The target, an actinomycete cupin domain-containing protein, presents a mixed surface: exposed strand edges and hydrophobic side chains lie among acidic and basic residues. A nanobody must cover the greasy parts while finding partners for the polar groups it takes away from water.

Target sequence: MPRILARTDQRTAPAGEGESGAVWKLQEEQRDLDSNIIALLPEGTIDAHTGPDLDVLIHVLAGSGQLATELDTLELMPGALVWLPRRSRRQFTAGPEGLRYLTVHQRRQALVLDAPPSRTAP

Starting nanobody: QVQLQESGGGLVQPGGSLRLSCAASGRLFSGYGMSWFRQAPGKEREFVATAVWSSDLTFYADSVQGRFTVSRDNAKNTVYLQMNSLKPEDTAVYYCAISRSWEDFEGPDYWGQGTQVTVSS

A model of the two together, with the target as the first chain:
């Protein structure tokens, strides 16, 4: 059913106290997309790494930070719409107020369900 | 290649606590997601929690938020799941899994064997 999922123009609850993480997740059982609102604590980081084999769209909601890529370091501030191609390098550093951003990407299909049950012995 | 071994499952009363461990053999890289999934009888496997390797970033399913804590010990190549305030609906086989990209946490590349957690009176 179509519905409003959240309001992003108000302060959301912080990540679990003392931890960076998702403060909102898309929960629809049948969906083609995954989406999160990520909150990084002040000066919190996501270390440099290669991203997944799927494209990610990011929209900065609040706070400030930096995104280091292969080519440049981008300043993140509310309203920034950021394209992260599949397998691109990225490193996030939150500013003094922390950083909140929405992510959207394709949902990986149920290939994943073919592995563990055959290896589990009663 | 990464191999995963869970331990720490068992029988516990409602309201009790359990700590699961998952030891990884093999090389882990920054940006890997070390995750816990669970599967109750007759249900699909579901995401529980993720710790991003070499980062402070953690994620939790809504059903466990505030009760479960994921953590890691880099020196031991081990991730932990501390489960507090356990409920009968937490009964499941718990699997450790690694995704090479934490952003795609529903696409783990490596799985452990599973450890049974049973919460009953």
């Amino acid at each position: 059913m179509p519905r409003i999922l959240a309001r992003t123009d108000q302060r959301t609850a912080p990540a679990g106290e003392g931890e960076s993480g998702a403060v909102w997740k898309l929960q629809e059982e049948q969906r083609d997309l995954d989406s999160n609102i990520i909150a990084l604590l002040p000066e919190g980081t996501i270390d440099a790494h290669t991203g997944p084999d799927l494209d990610v769209l990011i929209h900065v909601l609040a706070g400030s930070g930096q995104l280091a890529t292969e080519l440049d370091t981008l300043e993140l501030m509310p309203g920034a719409l950021v394209w992260l191609p599949r397998r691109s390098r990225r490193q996030f550093t939150a500013g003094p107020e922390g950083l909140r951003y929405l992510t959207v990407h394709q949902r990986r299909q149920a290939l994943v369900l073919d592995a563990p049950p055959s290896r589990t012995a009663p | 290649q990464v191999q995963l071994q869970e331990s720490g499952g068992g029988l516990v009363q409602p309201g009790g606590s359990l700590r699961l461990s998952c030891a990884a053999s093999g090389r882990l890289f920054s940006g890997y997601g070390m995750s816990w999934f669970r599967q109750a009888p007759g249900k699909e496997r579901e995401f529980v929690a993720t710790a991003v390797w070499s980062s402070d970033l953690t994620f939790y399913a809504d059903s466990v938020q505030g009760r479960f804590t994921v953590s890691r010990d880099n020196a031991k190549n081990t991730v932990y799941l501390q489960m507090n305030s356990l409920k009968p609906e937490d009964t499941a086989v718990y699997y450790c899994a690694i995704s090479r990209s934490w952003e795609d946490f529903e696409g783990p590349d490596y799985w452990g064997q599973g450890t049974q957690v049973t919460v009953s009176s």

All structures and verdicts on binding are predictions, not measurements. Numbering is sequential along each chain, and CDR1 to CDR3 are the nanobody's binding loops. Each candidate is compared with the parent sequence, the best design so far.

## Candidate 1

D56Y and F59P alter CDR2, where Asp56 grazes the target's Ser20 and Thr45, and Phe59 rests on its Ala22 and Ile38. The candidate ranks far lower, with no reliable pose. Proline removes both an aromatic ring and a backbone NH, a plausible cause, though Tyr56 may contribute.

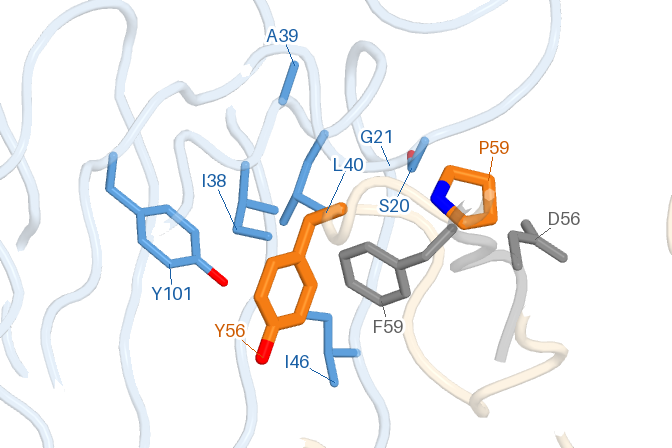
D56Y and F59P overlaid on the parent's pose near target Ser20, Ile38 and Ile46, with old side chains gray, new ones orange and target residues blue. Throughout, dashed lines are the polar contacts of just the one model drawn; the text goes by what most predictions agree on, which may be fewer bonds.

## Candidate 2

S55I replaces a CDR2 serine hydrogen-bonded to the backbone of target Asp47, and S101N a CDR3 serine lying against target Pro52. The predicted loss is large, and the model cannot place the binder confidently. Either site may have little room for a larger side chain.

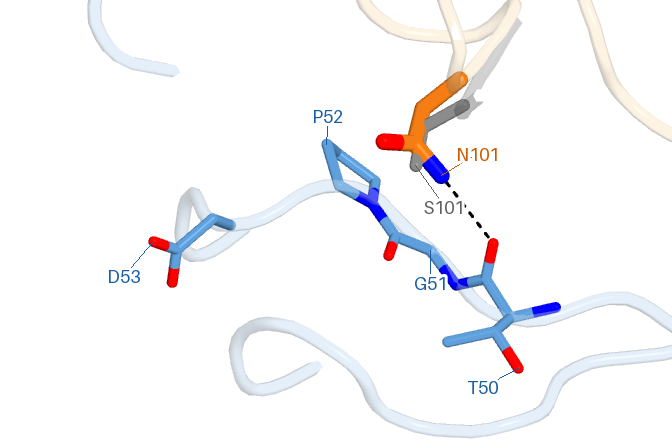
S101N beside target Gly51 and Pro52.

## Candidate 3

D104N neutralizes a CDR3 aspartate that packs against target Arg108 and forms a salt bridge with it. This candidate is less likely to bind, by the model. Asn104 keeps only a hydrogen bond to that arginine's backbone. Since the shape hardly changes, the missing charge probably explains the loss.

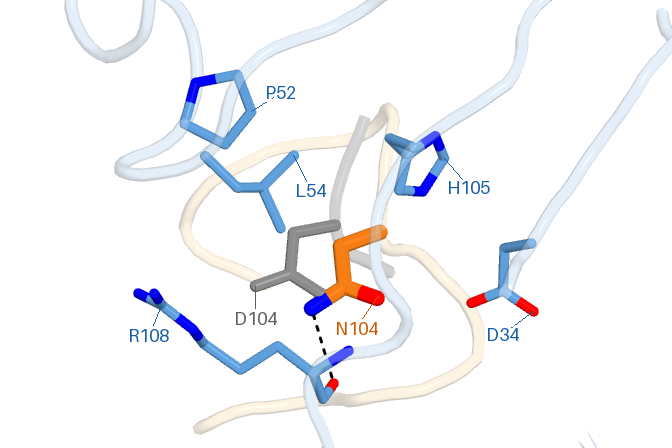
D104N near target Asp34 and Arg108.

## Candidate 4

P108D replaces a CDR3 proline with no lasting target contact. It ranks far lower and yields no trustworthy pose. Contacts do not explain this; the rigid proline may hold the loop in shape.

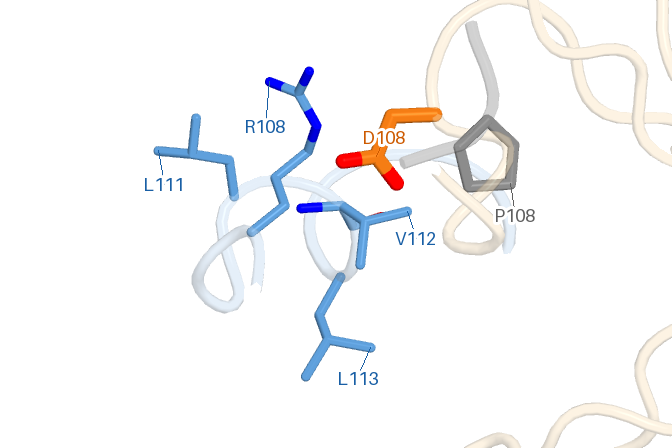
P108D overlaid on the parent's pose near target Arg108 and Leu111.

## Candidate 5

T58K changes a CDR2 threonine hydrogen-bonded to target Glu19 and the backbone of Ser20. G107E changes a CDR3 glycine that brushes target Arg108. The result is a predicted gain, and both replacements enter the parent sequence.

Lys58 retains just the backbone pairing with Ser20, while Glu107 forms a salt bridge with target Arg107 and a backbone hydrogen bond to Arg108. An acid should suit this basic patch, but neither replacement is tested alone.

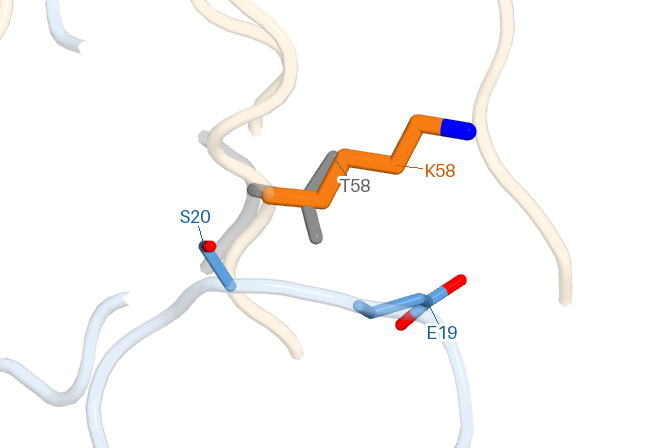
T58K beside target Glu19 and Ser20.

## Candidate 6

S101L and F105Y enlarge two CDR3 residues: Ser101 on target Pro52, and Phe105 on target Lys25. The predicted loss is large, with no dependable pose. Leucine may crowd the proline, or the new hydroxyl may fit poorly.

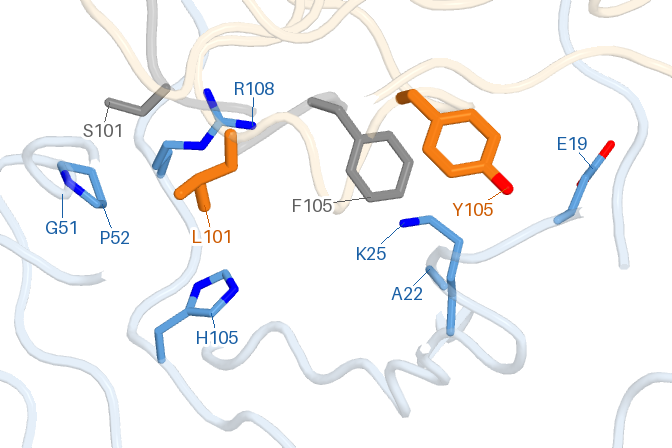
S101L and F105Y with target Lys25, Pro52 and His105.

## Candidate 7

L57Q affects a CDR2 leucine nestled against target Ser20, Gly21 and Ile46. W102F affects a CDR3 tryptophan that covers target Ile46 and His49 and hydrogen-bonds to the latter. The candidate ranks far lower, and its placement is uncertain. Both replacements reduce the hydrophobic cover available for Ile46, and phenylalanine lacks the indole NH, so either could be responsible.

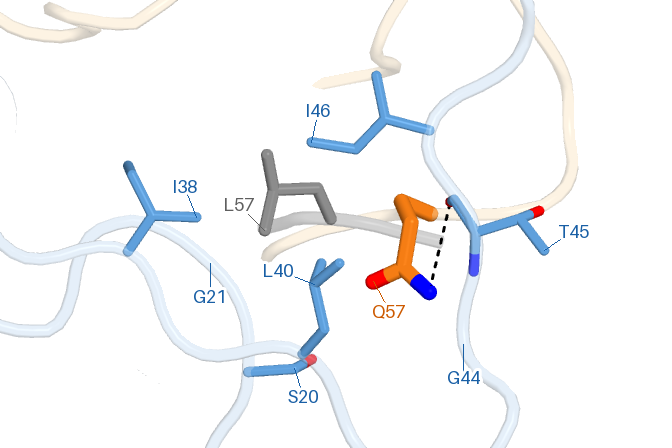
L57Q among target Ser20, Gly21 and Ile46.

## Candidate 8

W53R replaces a CDR2 tryptophan that makes no persistent target contact. The candidate is more likely to bind, by the model, and becomes the parent sequence.

Arg53 makes no steady contact either, but its neighbors gain some: Ser54 pairs with the backbone of target Asp47, Ser55 meets target Ile46, and Leu57 reaches target Leu40, although Phe59 leaves target Gly21. The benefit seems indirect, perhaps a better-seated loop.

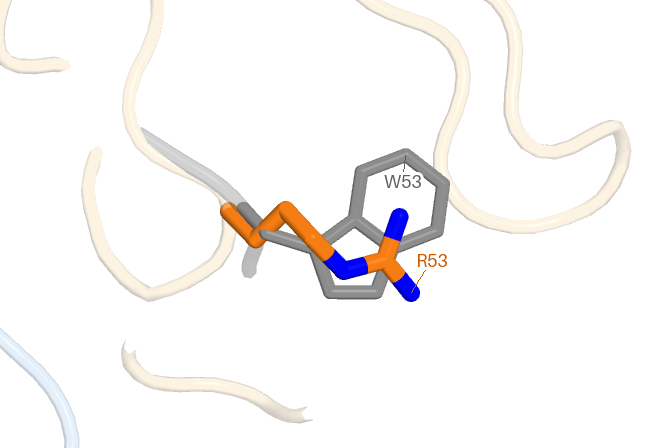
W53R, with no target residue near enough to draw.

## Candidate 9

S54R replaces the CDR2 serine paired with target Asp47. E103D shortens a CDR3 glutamate that forms a salt bridge with target Arg90, touches Pro52, and hydrogen-bonds to His49 and, through a backbone bond, His105. The candidate ranks far lower, with no convincing pose. Aspartate may not reach all these partners, or arginine may be too bulky.

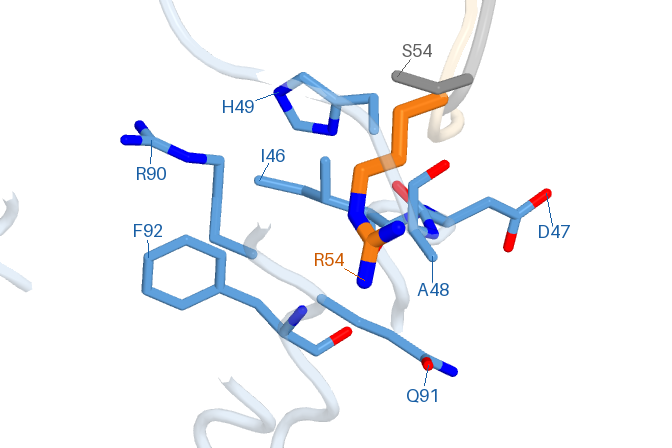
S54R overlaid on the parent's pose near target Asp47, His49 and Arg90.

## Candidate 10

G31N adds a side chain in CDR1, where Gly31 skims target His49. S55V replaces a CDR2 serine that now touches target Ile46 and hydrogen-bonds to the backbone of Thr45. A large predicted loss follows.

Asn31 contacts His49 and Val55 still touches Ile46, but the bond to Thr45 disappears, as does Ser54's pairing with target Asp47. Together with candidate 2, this suggests that position 55 needs its small hydroxyl side chain, though both tests include a second replacement.

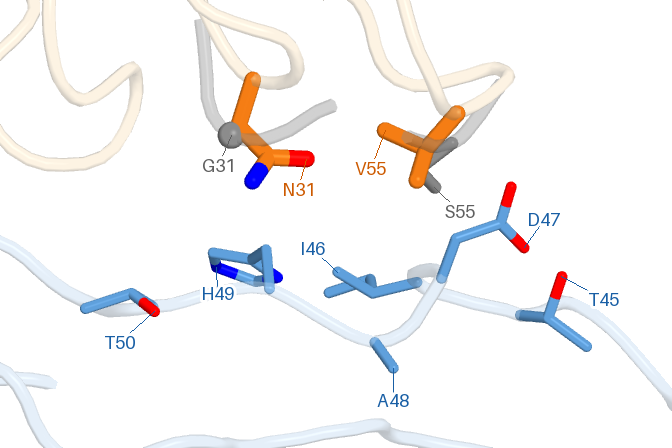
S55V and G31N near target Thr45, Ile46 and His49.

## Candidate 11

S54P changes the CDR2 partner of target Asp47, and F105H a CDR3 ring now only lightly touching target Lys25 and Asn36. The ranking is essentially unchanged, so the parent sequence stays.

Pro54 preserves the backbone pairing and adds contact with target Ile46 and His49. The binder's His105 hydrogen-bonds to Lys25, but its Tyr60 and Asp62 lose hydrogen bonds to target Lys25 and Gln27. Gains and losses may cancel.

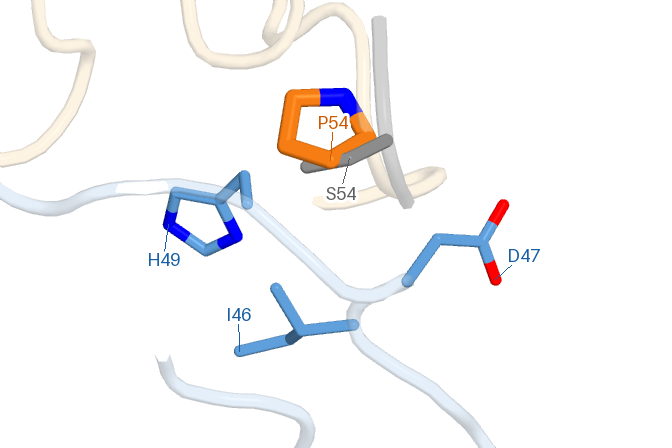
S54P beside target Ile46, Asp47 and His49.

## Candidate 12

G31R and S101N enlarge a CDR1 glycine near target His49 and the CDR3 serine on target Pro52. The candidate is less likely to bind, by the model. Both new side chains pack against those same partners, while framework Tyr60 and Asp62 lose their hydrogen bonds. Extra bulk may slightly unseat the binder.

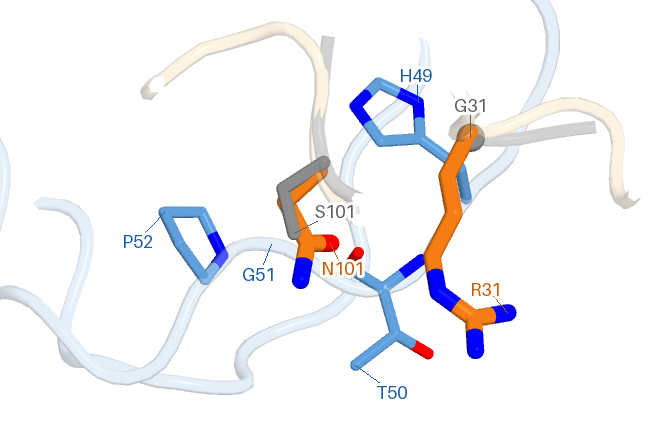
S101N and G31R near target His49 and Pro52.

## Candidate 13

F59L and F105Q remove two rings, one in CDR2 covering target Ala22 and Ile38, the other in CDR3 grazing target Lys25 and Asn36. The candidate ranks far lower.

The binder shifts, Leu59 touches only Ala22, and Gln105 has just a glancing contact with Lys25. Leucine may be too small to span the hydrophobic patch, although the glutamine could share the blame.

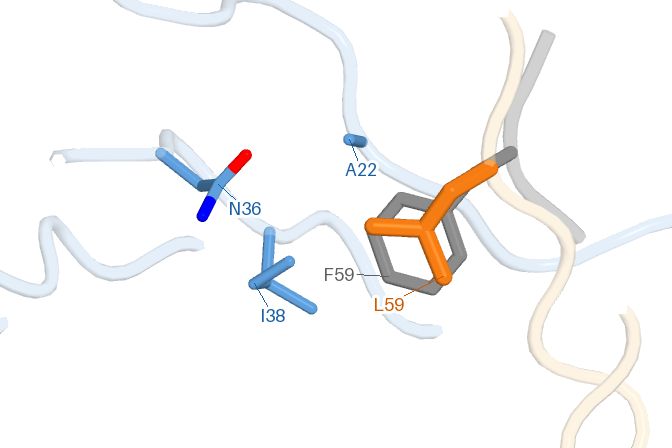
F59L with target Ala22, Asn36 and Ile38.

## Candidate 14

D104T and E106D alter CDR3 acids that form salt bridges with target Arg108 and Arg31, respectively; both also lie near the like-charged target Asp34. The predicted outcome is about level, and neither is retained.

Both bridges vanish, but Lys58 gains one with target Glu19, and Glu107 adds a hydrogen bond to Arg108's backbone. These bonds and reduced repulsion may compensate. Unlike candidate 3, this one has Glu107, which may make the charge at 104 dispensable.

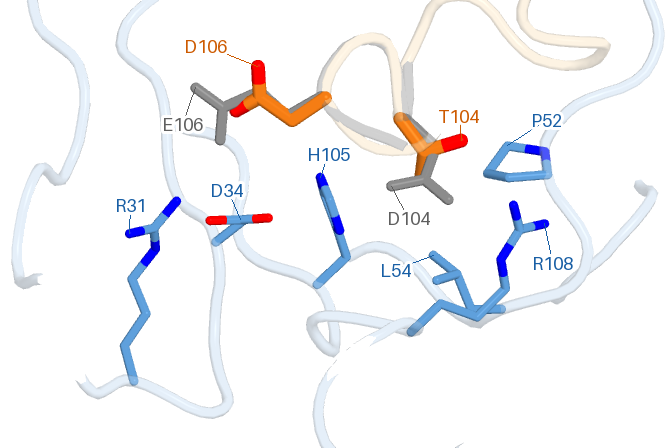
D104T and E106D among target Arg31, Asp34 and Arg108.

## Candidate 15

S54K and K58S change the CDR2 residues paired with the backbones of target Asp47 and Ser20. The predicted loss is large, and no pose is credible. Lysine, like arginine, may be too long or too positive for position 54, but Ser58 is not cleared.

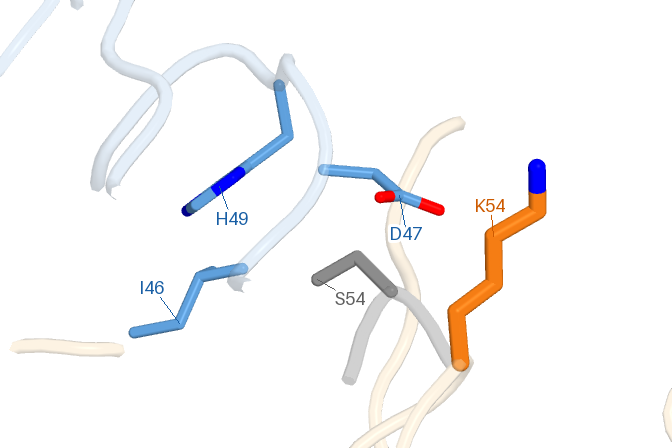
S54K overlaid on the parent's pose near target Ile46, Asp47 and His49.

## Candidate 16

S54N again changes the CDR2 partner of target Asp47, while E107A removes the CDR3 acid that engages target Arg107 and Arg108. The candidate ranks alongside the parent sequence, which stands.

Asn54 keeps the backbone pairing and adds hydrogen bonds to Asp47's backbone and target His49. Ala107 merely packs against Arg108. The new bonds may offset the lost salt bridge, or that bridge may matter little.

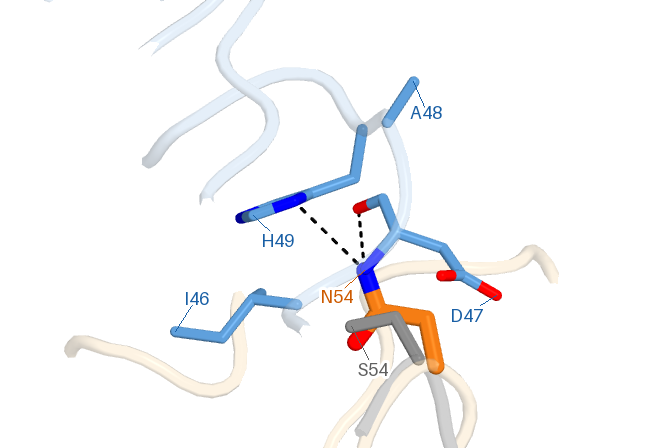
S54N beside target Asp47 and His49.

## Candidate 17

S101L and F105Y return, now in the parent carrying Arg53, where Ser101 touches target Pro52 and Phe105 skims target Lys25 and Asn36. The candidate ranks far lower, again without a reliable pose. The altered CDR2 evidently cannot rescue this CDR3 pair.

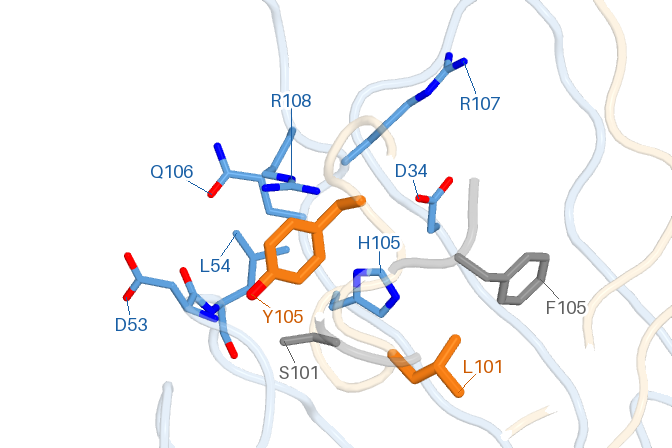
F105Y and S101L overlaid on the parent's pose near target Asp34, His105 and Arg108.

## Candidate 18

F29P replaces a CDR1 phenylalanine with no steady target contact, and F105Y adds a hydroxyl to the CDR3 ring near target Lys25 and Asn36. The candidate ranks higher, and both replacements are kept.

Pro29 stays clear of the target, while Tyr105 packs against Asn36 and hydrogen-bonds to it. That bond is an attractive explanation, though proline may help by stiffening CDR1. The result also points to Leu101 as the likelier problem in candidates 6 and 17.

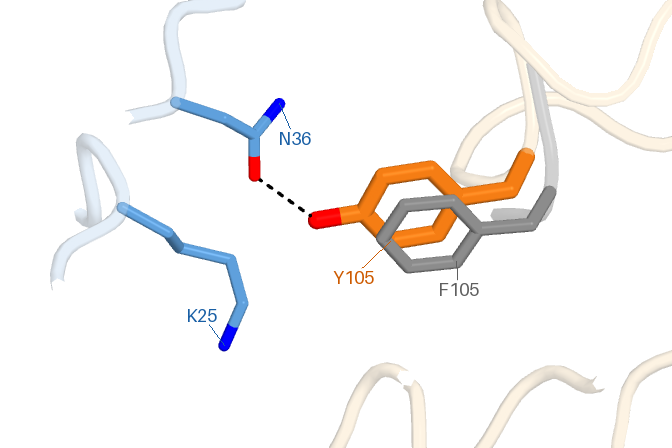
F105Y with target Lys25 and Asn36.

## The resulting design

Candidate 18 is the best overall. It carries F29P, W53R, T58K, F105Y and G107E, and ranks far above the start, with a confidently predicted interface.

Final sequence: QVQLQESGGGLVQPGGSLRLSCAASGRLPSGYGMSWFRQAPGKEREFVATAVRSSDLKFYADSVQGRFTVSRDNAKNTVYLQMNSLKPEDTAVYYCAISRSWEDYEEPDYWGQGTQVTVSS

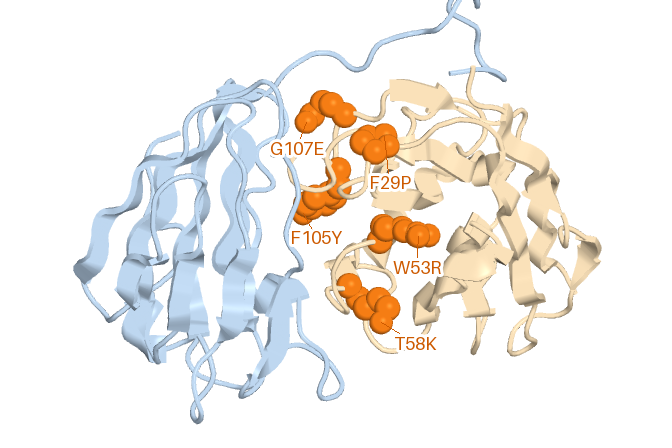
The final complex, with target pale blue, binder pale orange and side chains differing from the start as orange spheres.

The predictions favor a hydrophobic center built from the binder's Leu57, Phe59 and Trp102, covering target Ala22, Ile38, Leu40 and Ile46. Around it, CDR2 positions 54 and 58 pair with the target backbone, and Lys58 now also meets target Glu19. Position 54 appears to accept compact, neutral residues, while serine is favored at 55 and 101.

In CDR3, the model favors Glu103 reaching target His49 and Arg90, and a ring with a polar group at 105, preferably tyrosine facing target Asn36. Acids at 104, 106 and 107 complement the target's arginines, though target Asp34 is close and some of these bridges appear expendable.

The predictions argue against bulk at binder positions 55 and 101, long basic side chains at 54, and thinning the hydrophobic center, with most of this evidence coming from paired replacements. Residues outside the contact surface also count: the model favors keeping the binder's Pro108 and prefers arginine to tryptophan at 53.